A helical surface that mixes greasy side chains with charged and polar ones poses a double problem: a binder has to cover the former without stranding the latter away from water. The target here, a DUF4158 domain-containing protein, presents such a surface. Nothing below rests on measurement; every structure and effect is predicted.

Target sequence: MPTVSDTAYPRLKSHPTERELEIIYTPTAEERDLAQQSTKGQAAYIGFLILLKTFQRLGYPVPVSDVPAAIVQHIVVTSQMAITRANLASYDASSTRKRHLAVIRTFLNLRPYRSEAQAVMLSAMEFAIMNKHDLVDLINIAIEELVRQRYELPSFSRLLRTARKVRHRANQAIYAHVSDSLSAASKQQIDSLLQAETETETQTTDWNRLKQDPGRPTIGRFNRAN

Starting minibinder: SKEQLIRVGQVLAYIALKYNIKVSDEILAEFEKAMNGEMDEAEIRKFGDKLAPVIAKAFTEASGSSSRRQKRKNRRKARRLVRVAFKFGLSD

In silico complex, binder last:
Amino acid sequence: MPTVSDTAYPRLKSHPTERELEIIYTPTAEERDLAQQSTKGQAAYIGFLILLKTFQRLGYPVPVSDVPAAIVQHIVVTSQMAITRANLASYDASSTRKRHLAVIRTFLNLRPYRSEAQAVMLSAMEFAIMNKHDLVDLINIAIEELVRQRYELPSFSRLLRTARKVRHRANQAIYAHVSDSLSAASKQQIDSLLQAETETETQTTDWNRLKQDPGRPTIGRFNRAN
Amino acid sequence: SKEQLIRVGQVLAYIALKYNIKVSDEILAEFEKAMNGEMDEAEIRKFGDKLAPVIAKAFTEASGSSSRRQKRKNRRKARRLVRVAFKFGLSD
Repeated sequence: MPTVSDTAYPRLKSHPTERELEIIYTPTAEERDLAQQSTKGQAAYIGFLILLKTFQRLGYPVPVSDVPAAIVQHIVVTSQMAITRANLASYDASSTRKRHLAVIRTFLNLRPYRSEAQAVMLSAMEFAIMNKHDLVDLINIAIEELVRQRYELPSFSRLLRTARKVRHRANQAIYAHVSDSLSAASKQQIDSLLQAETETETQTTDWNRLKQDPGRPTIGRFNRAN
Repeated sequence: SKEQLIRVGQVLAYIALKYNIKVSDEILAEFEKAMNGEMDEAEIRKFGDKLAPVIAKAFTEASGSSSRRQKRKNRRKARRLVRVAFKFGLSD
């Protein structure tokens, strides 16, 4: 089972270099102007900038409380303010943060993660499964396509869950395709032999519930393997 | 015959589908190799031996039991199901 660190899913570096802090996390004049126009008071202003710079880097929002201290301090210092992390404690749960996220999404020109983004993710994985079965590869290809089309990224758990479903369906389609060459008469004979082998066990009767249809074949993956 | 060996692979896939057996990507590639007629008799028998413990594990997980006696029964059952594939597939 892959973890976030096994994939290309964006994460904040706990200890950015001084150059990284300056280049990535220094608000521009335009970004400072936006924060000034969108907020009241020093705490909201700093919260907004932290949210903006981290969202810009990650492609998805995180709570200010999860942002590494070096990044928070850099933004506070470069804004010439005397705000501490304690002053930001209520920001993450506030309706103010929700309003700021809407402004930031518009500024970053990010498309929301909704049904269209879900379709893009699924389609990217379904195309990738034709050549790759590794969950990490499916996840990375989906991330790349979502970023390319300028979508806000979903959670890692949603990416992982979707990749597992795509791989499971592809595996089932292969079994169905391979077995579909068996005649109905052959399948009936096999079912009788399997029933006989399993009916000596009480568990098999409970487990089998032989009313299930084997599933429909697909040939896309098998044909592509040629 | 080559057609009989392919049929063994087809029946193994049918068993995997019927019992909703989850396999690794490596084992999945072996199913494709078997279907393409790329396995000789020794290879398909080795594949059957490899698949039996996978089927047994699925039976144990479905049962919810961790008893040693139930695990042994499930291993024996899985080997019997693989034997069905060979008996049917290699028949004339």

The binder has 92 residues, and any residue numbered above that is the target's. Each mutant is made from, and compared with, the baseline, meaning the best design so far. The starting design has no reliable predicted placement on the target.

With phenylalanine in place of both Val11 and Tyr14 in helix 1, and lysine in place of Arg80 in helix 4, the target is predicted to be engaged worse than by the baseline. Neither design docks convincingly, so contacts cannot say which mutation is responsible.

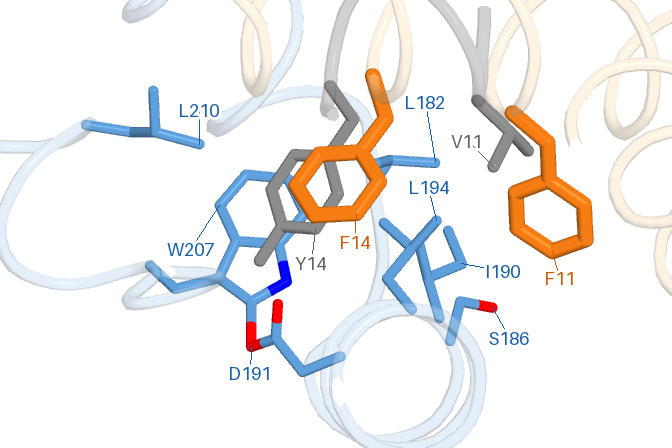
Phenylalanine in place of Val11 and Tyr14 near target Leu182, Ile190 and Asp191, with old side chains gray, new ones orange and target residues blue. In every panel, a dashed line is a polar contact in that particular model; the discussion ignores those that don't recur across predictions.

The expected effect of isoleucine in place of Glu32, in helix 2, is that binding gets neither stronger nor weaker. Trading an acid for a branched hydrocarbon leaves the placement unresolved, and the mutation is dropped.

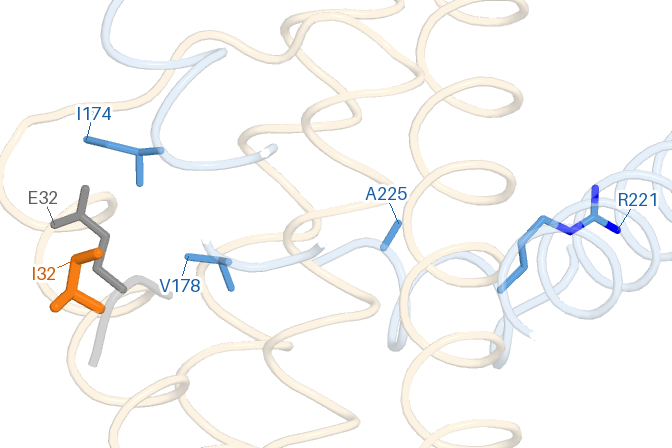
Isoleucine in place of Glu32, with target Ile174 and Val178.

For isoleucine in place of Val11, in helix 1, the computed call on binding is unfavorable. The side chain grows by only one carbon, and there is no trustworthy complex to explain the loss.

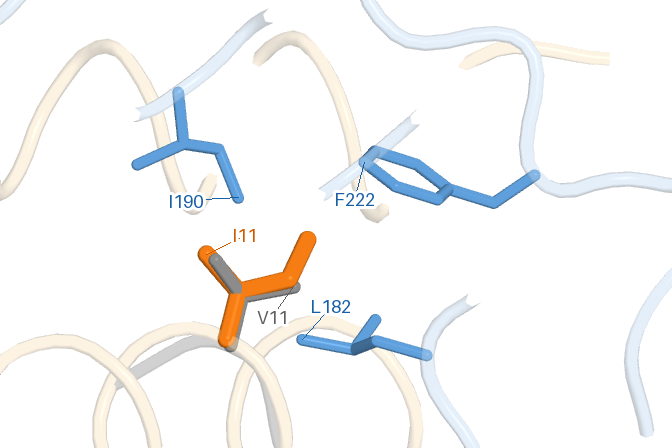
Isoleucine in place of Val11 near target Leu182 and Ile190, with the old binder laid onto the new pose.

With lysine in place of Met35, in helix 2, the target is predicted to be engaged better. A credible complex now appears, with Lys35 lying against His177 and Val178. Lysine may suit this spot because its hydrocarbon stem can pack while its charged tip stays in water. This mutant becomes the baseline.

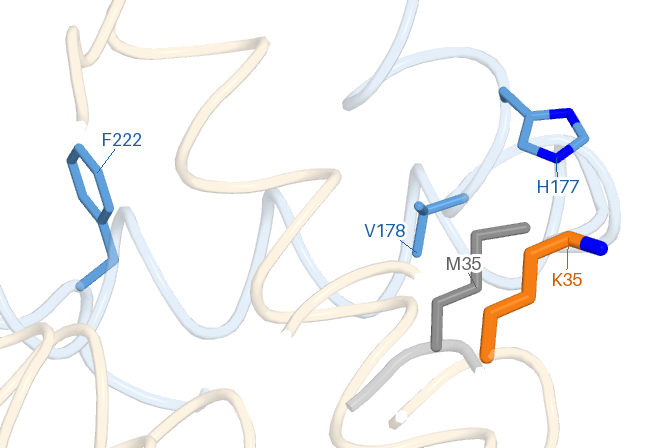
Lysine in place of Met35, with target His177 and Val178.

The predicted effect of isoleucine in place of Leu17 (helix 1), phenylalanine in place of Leu28 (helix 2) and tryptophan in place of Phe88 (helix 4) is that binding gets far weaker. In the baseline, Leu17 covers Gln172, Tyr175 and Ala176; Leu28 meets Asn171, Ile174 and Tyr175; and Phe88 rests on Ser186, Gln189, Ile190 and Leu193. The mutant has no dependable placement, perhaps because of extra bulk or altered branching, though no single mutation can be blamed.

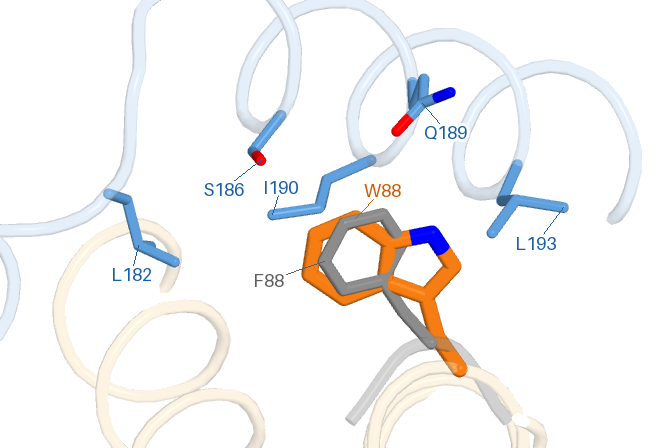
Tryptophan in place of Phe88, laid onto the earlier design's pose, with target Ser186, Gln189, Ile190 and Leu193.

For phenylalanine in place of Lys77, in helix 4, the computed call is favorable. The lysine only grazes Glu201, whereas the ring lies against Glu197, Thr198 and Glu201, and the binder shifts position. Covering the carbon-bearing parts of these residues seems worth more than a loosely placed positive charge. Phe77 is carried forward.

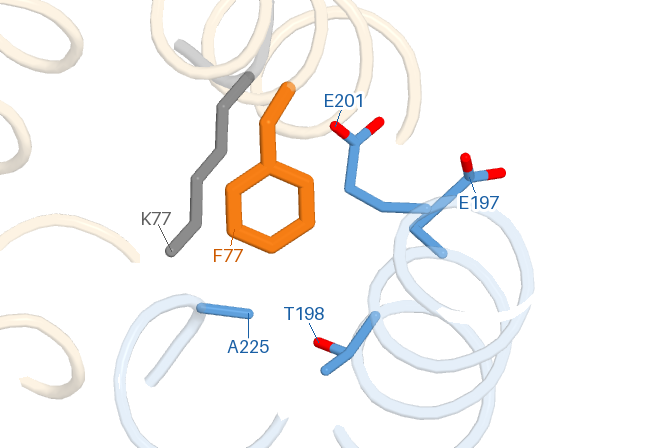
Phenylalanine in place of Lys77, with target Glu197, Thr198 and Glu201.

With tyrosine in place of Phe88, in helix 4, the target is predicted to be engaged about as well as by the baseline. The ring keeps its packing and adds hydrogen bonds to Ser186 and Gln189, which may merely repay the cost of taking a hydroxyl out of water. The baseline stays.

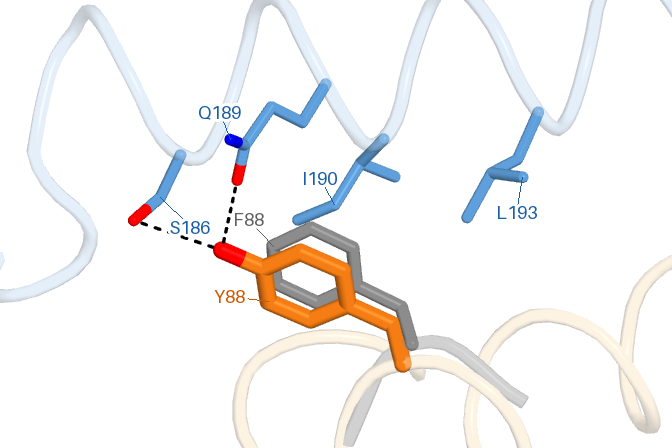
Tyrosine in place of Phe88, with target Ser186, Gln189, Ile190 and Leu193.

Arginine in place of Gln10, in helix 1, is predicted to make binding much weaker. Glutamine hydrogen-bonds to Ser181 and leans on Leu182; with arginine, the binder no longer docks reliably. The longer, charged side chain is presumably hard to accommodate here.

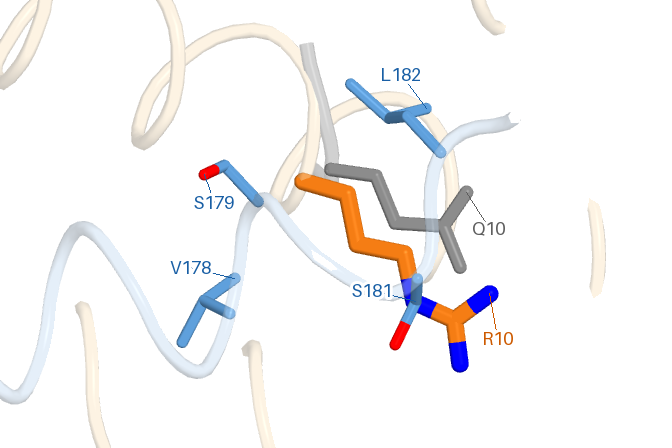
Arginine in place of Gln10, with target Ser181 and Leu182.

For aspartate in place of loop residue Lys22, alanine in place of Leu28 and tyrosine in place of Phe88, the computed call is favorable. Lys22 sits near the like-charged Arg164, while Asp22 removes that repulsion and hydrogen-bonds to His168. Ala28 gives up leucine's packing and just brushes His133, Asn171 and Ile174; Tyr88 again bonds to Ser186 and Gln189; and the Leu17 backbone loses its hydrogen bond to Gln172. Since Tyr88 alone is neutral, the gain probably needs at least one of the other mutations. All three enter the baseline.

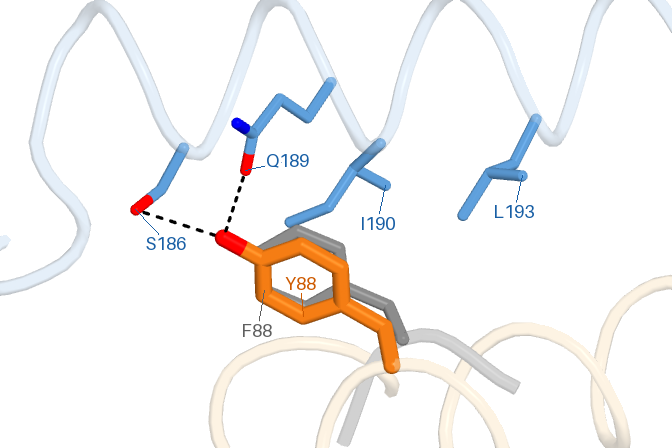
Tyrosine in place of Phe88, beside target Ser186, Gln189, Ile190 and Leu193.

With isoleucine in place of Ala13, in helix 1, predicted engagement is far worse. The alanine methyl nestles against Tyr175 and Val178, and the mutant loses any clear placement, suggesting too little room for a branched side chain.

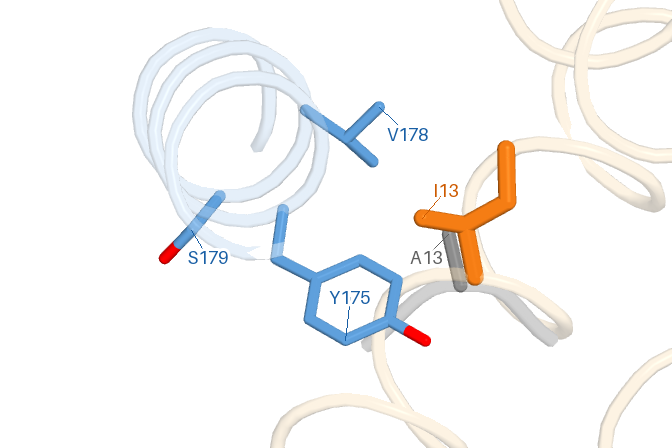
Isoleucine in place of Ala13, with target Tyr175 and Val178.

The expected effect of isoleucine in place of Tyr19, in helix 1, is no real change in binding. Light contact with Leu194, Thr198 and Phe222 gives way to packing against Trp207. Gains elsewhere, including Ile21 against Tyr175, may be offset by losses such as the salt bridge from Arg76 to Glu201. Tyr19 stays.

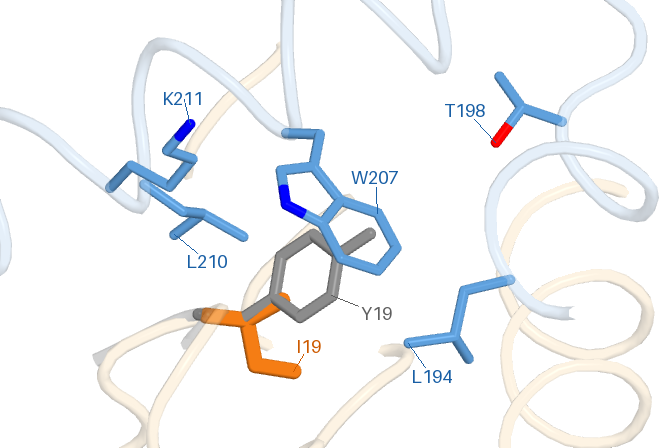
Isoleucine in place of Tyr19, with target Leu194, Thr198 and Trp207.

For methionine in place of Ala16, in helix 1, the computed call is neutral. Both side chains touch Tyr175, and Asp22 gains packing against His168. There is apparently room for a flexible chain but little reward, and this mutant is set aside.

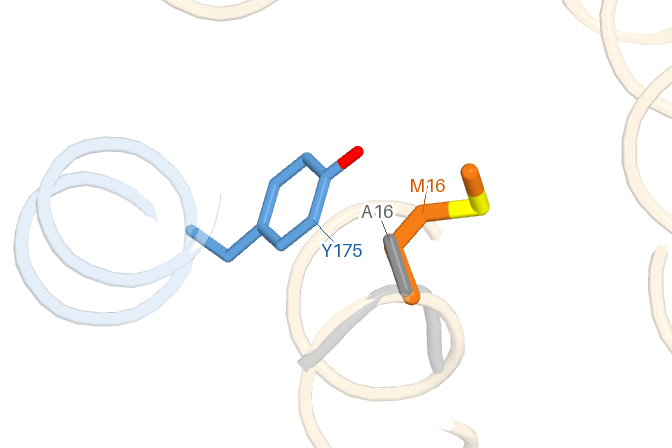
Methionine in place of Ala16, with target Tyr175.

With leucine in place of Phe31 in helix 2, plus glycine in place of Glu61 and serine in place of Ala62 in helix 3, the target is predicted to be engaged far worse. Position 31 still meets Tyr175, position 61 has no lasting contact either way, and Ser62 loses alanine's packing against Gly220 and Phe222. Leu17 also leaves Gln172, although Glu32 and Lys35 gain contacts. Glycine and serine could destabilize the helix, but the three effects cannot be separated.

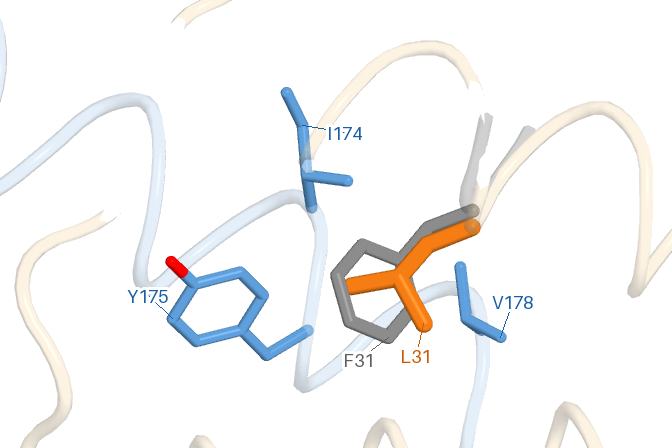
Leucine in place of Phe31, with target Ile174, Tyr175 and Val178.

The predicted effect of alanine in place of Gln10 is that binding stays about level. The hydrogen bond to Ser181 goes, but contact with Leu182 remains and Val11 joins in. That bond thus looks dispensable, which suggests arginine's problem here is size or charge. The baseline keeps Gln10.

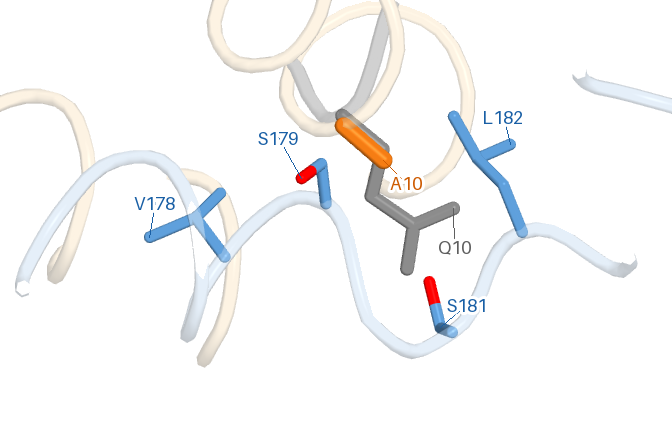
Alanine in place of Gln10, with target Ser181 and Leu182.

For phenylalanine in place of Tyr19, the computed call is neutral. The ring still skims Leu194 and Phe222, now with Asn223 instead of Thr198, so the hydroxyl appears to add little in this baseline. The mutation is not kept.

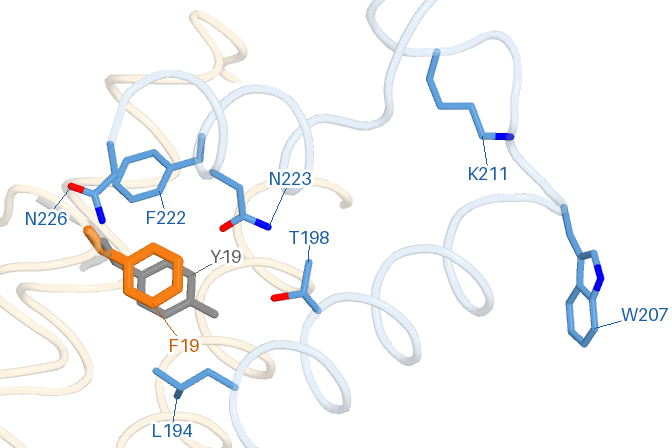
Phenylalanine in place of Tyr19, with target Leu194, Thr198, Phe222 and Asn223.

With methionine in place of Ala16 and, in helix 2, glutamate in place of Asp25, the target is predicted to be engaged better. Met16 touches Tyr175, as alanine does. Asp25 contacts Lys132 and His133, hydrogen-bonding to His133 and the backbone of His133 and Asp134; Glu25 trades those bonds for broader packing across Ile129, Lys132, His133 and Asp134. Because Met16 alone is neutral, glutamate's longer reach is the plausible source, by itself or with methionine's help. Both are carried forward.

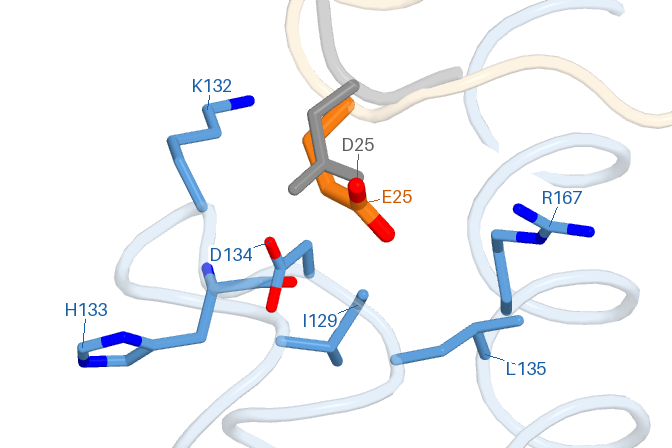
Glutamate in place of Asp25, with target Ile129, Lys132, His133 and Asp134.

The expected effect of histidine in place of loop residue Asp22 is that binding gets weaker. His22 lies against Arg167 and gives up the hydrogen bond and packing with His168. Glu25 slips off Ile129 and Asp134, and new hydrogen bonds from Val23 and Glu25 to His133 evidently do not compensate. An acid seems better matched to this basic patch.

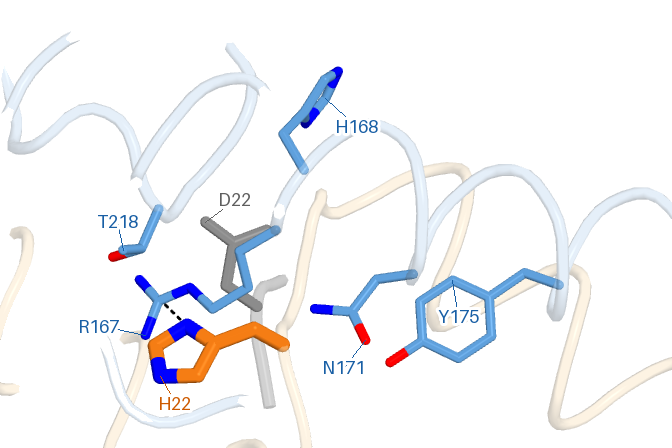
Histidine in place of Asp22, with target Arg167 and His168.

For methionine in place of Ile15 (helix 1), lysine in place of Ile21 (loop) and glutamate in place of Phe59 (helix 3), the computed call is strongly unfavorable. Their own contacts do not explain it: position 15 still meets Leu194, the backbone at 21 still bonds to Tyr175, and 59 has no persistent partner. The binder does shift, with Arg83 gaining salt bridges to Glu197 and Glu201 while Glu25 leaves Ile129 and Lys132, and Phe77 leaves Glu197. Charges at formerly hydrophobic positions may disturb the binder's own fold.

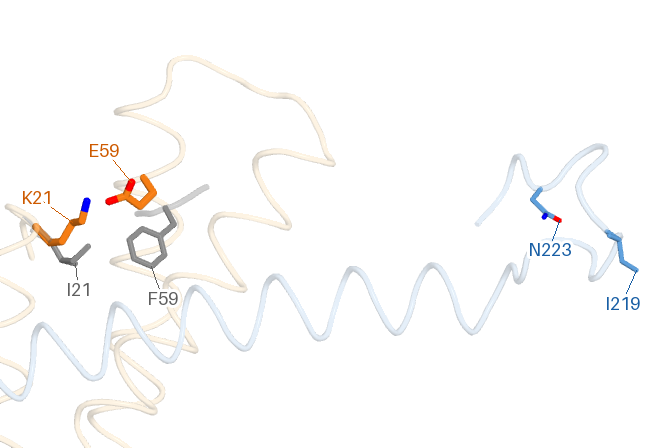
Lysine in place of Ile21 and glutamate in place of Phe59, with target Ile219 and Asn223.

The best design overall carries Met16, Asp22, Glu25, Ala28, Lys35, Phe77 and Tyr88. It has a confidently modelled interface and is predicted to bind far better than the start.

Final sequence: SKEQLIRVGQVLAYIMLKYNIDVSEEIAAEFEKAKNGEMDEAEIRKFGDKLAPVIAKAFTEASGSSSRRQKRKNRRFARRLVRVAFKYGLSD

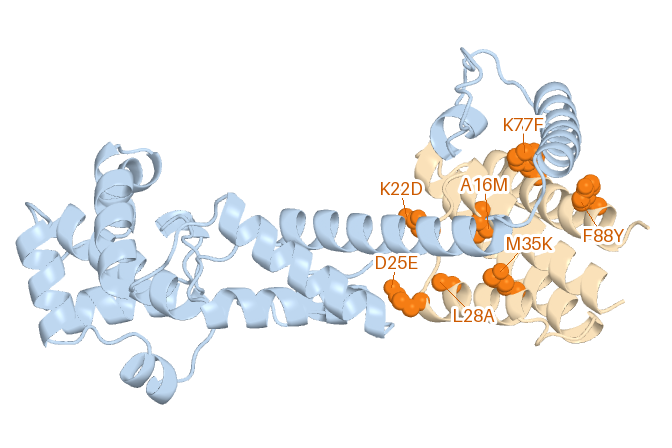
The final complex, with the target pale blue, the binder pale orange and side chains that differ from the start as orange spheres.

For this target, the predictions favor a largely hydrophobic helix 1 face. Ala13, Met16 and Leu17, joined by Phe31 from helix 2, gather around target Tyr175, while Val11, Tyr14 and Ile15 cover Leu182, Ile190 and Leu194. Tyr14 and Lys18 give Asp191 polar partners.

Around that center, they favor an acid at 22 beside His168, glutamate at 25 (tested alongside Met16) reaching the His133 loop, and lysine at 35 against His177 and Val178. Helix 4 does well with phenylalanine at 77, flanked by Arg76 and Arg80 pairing with Glu201, and with either phenylalanine or tyrosine at 88. Position 19 tolerates several hydrophobic shapes, and position 10 accepts glutamine or alanine.

The predictions argue against isoleucine at 13, arginine at 10, histidine at 22 and, in the undocked starting design, isoleucine at 11. Larger rings at 28 and 88, glycine and serine in helix 3, and charges at 21 and 59 also deserve caution, though these were tested only in combinations.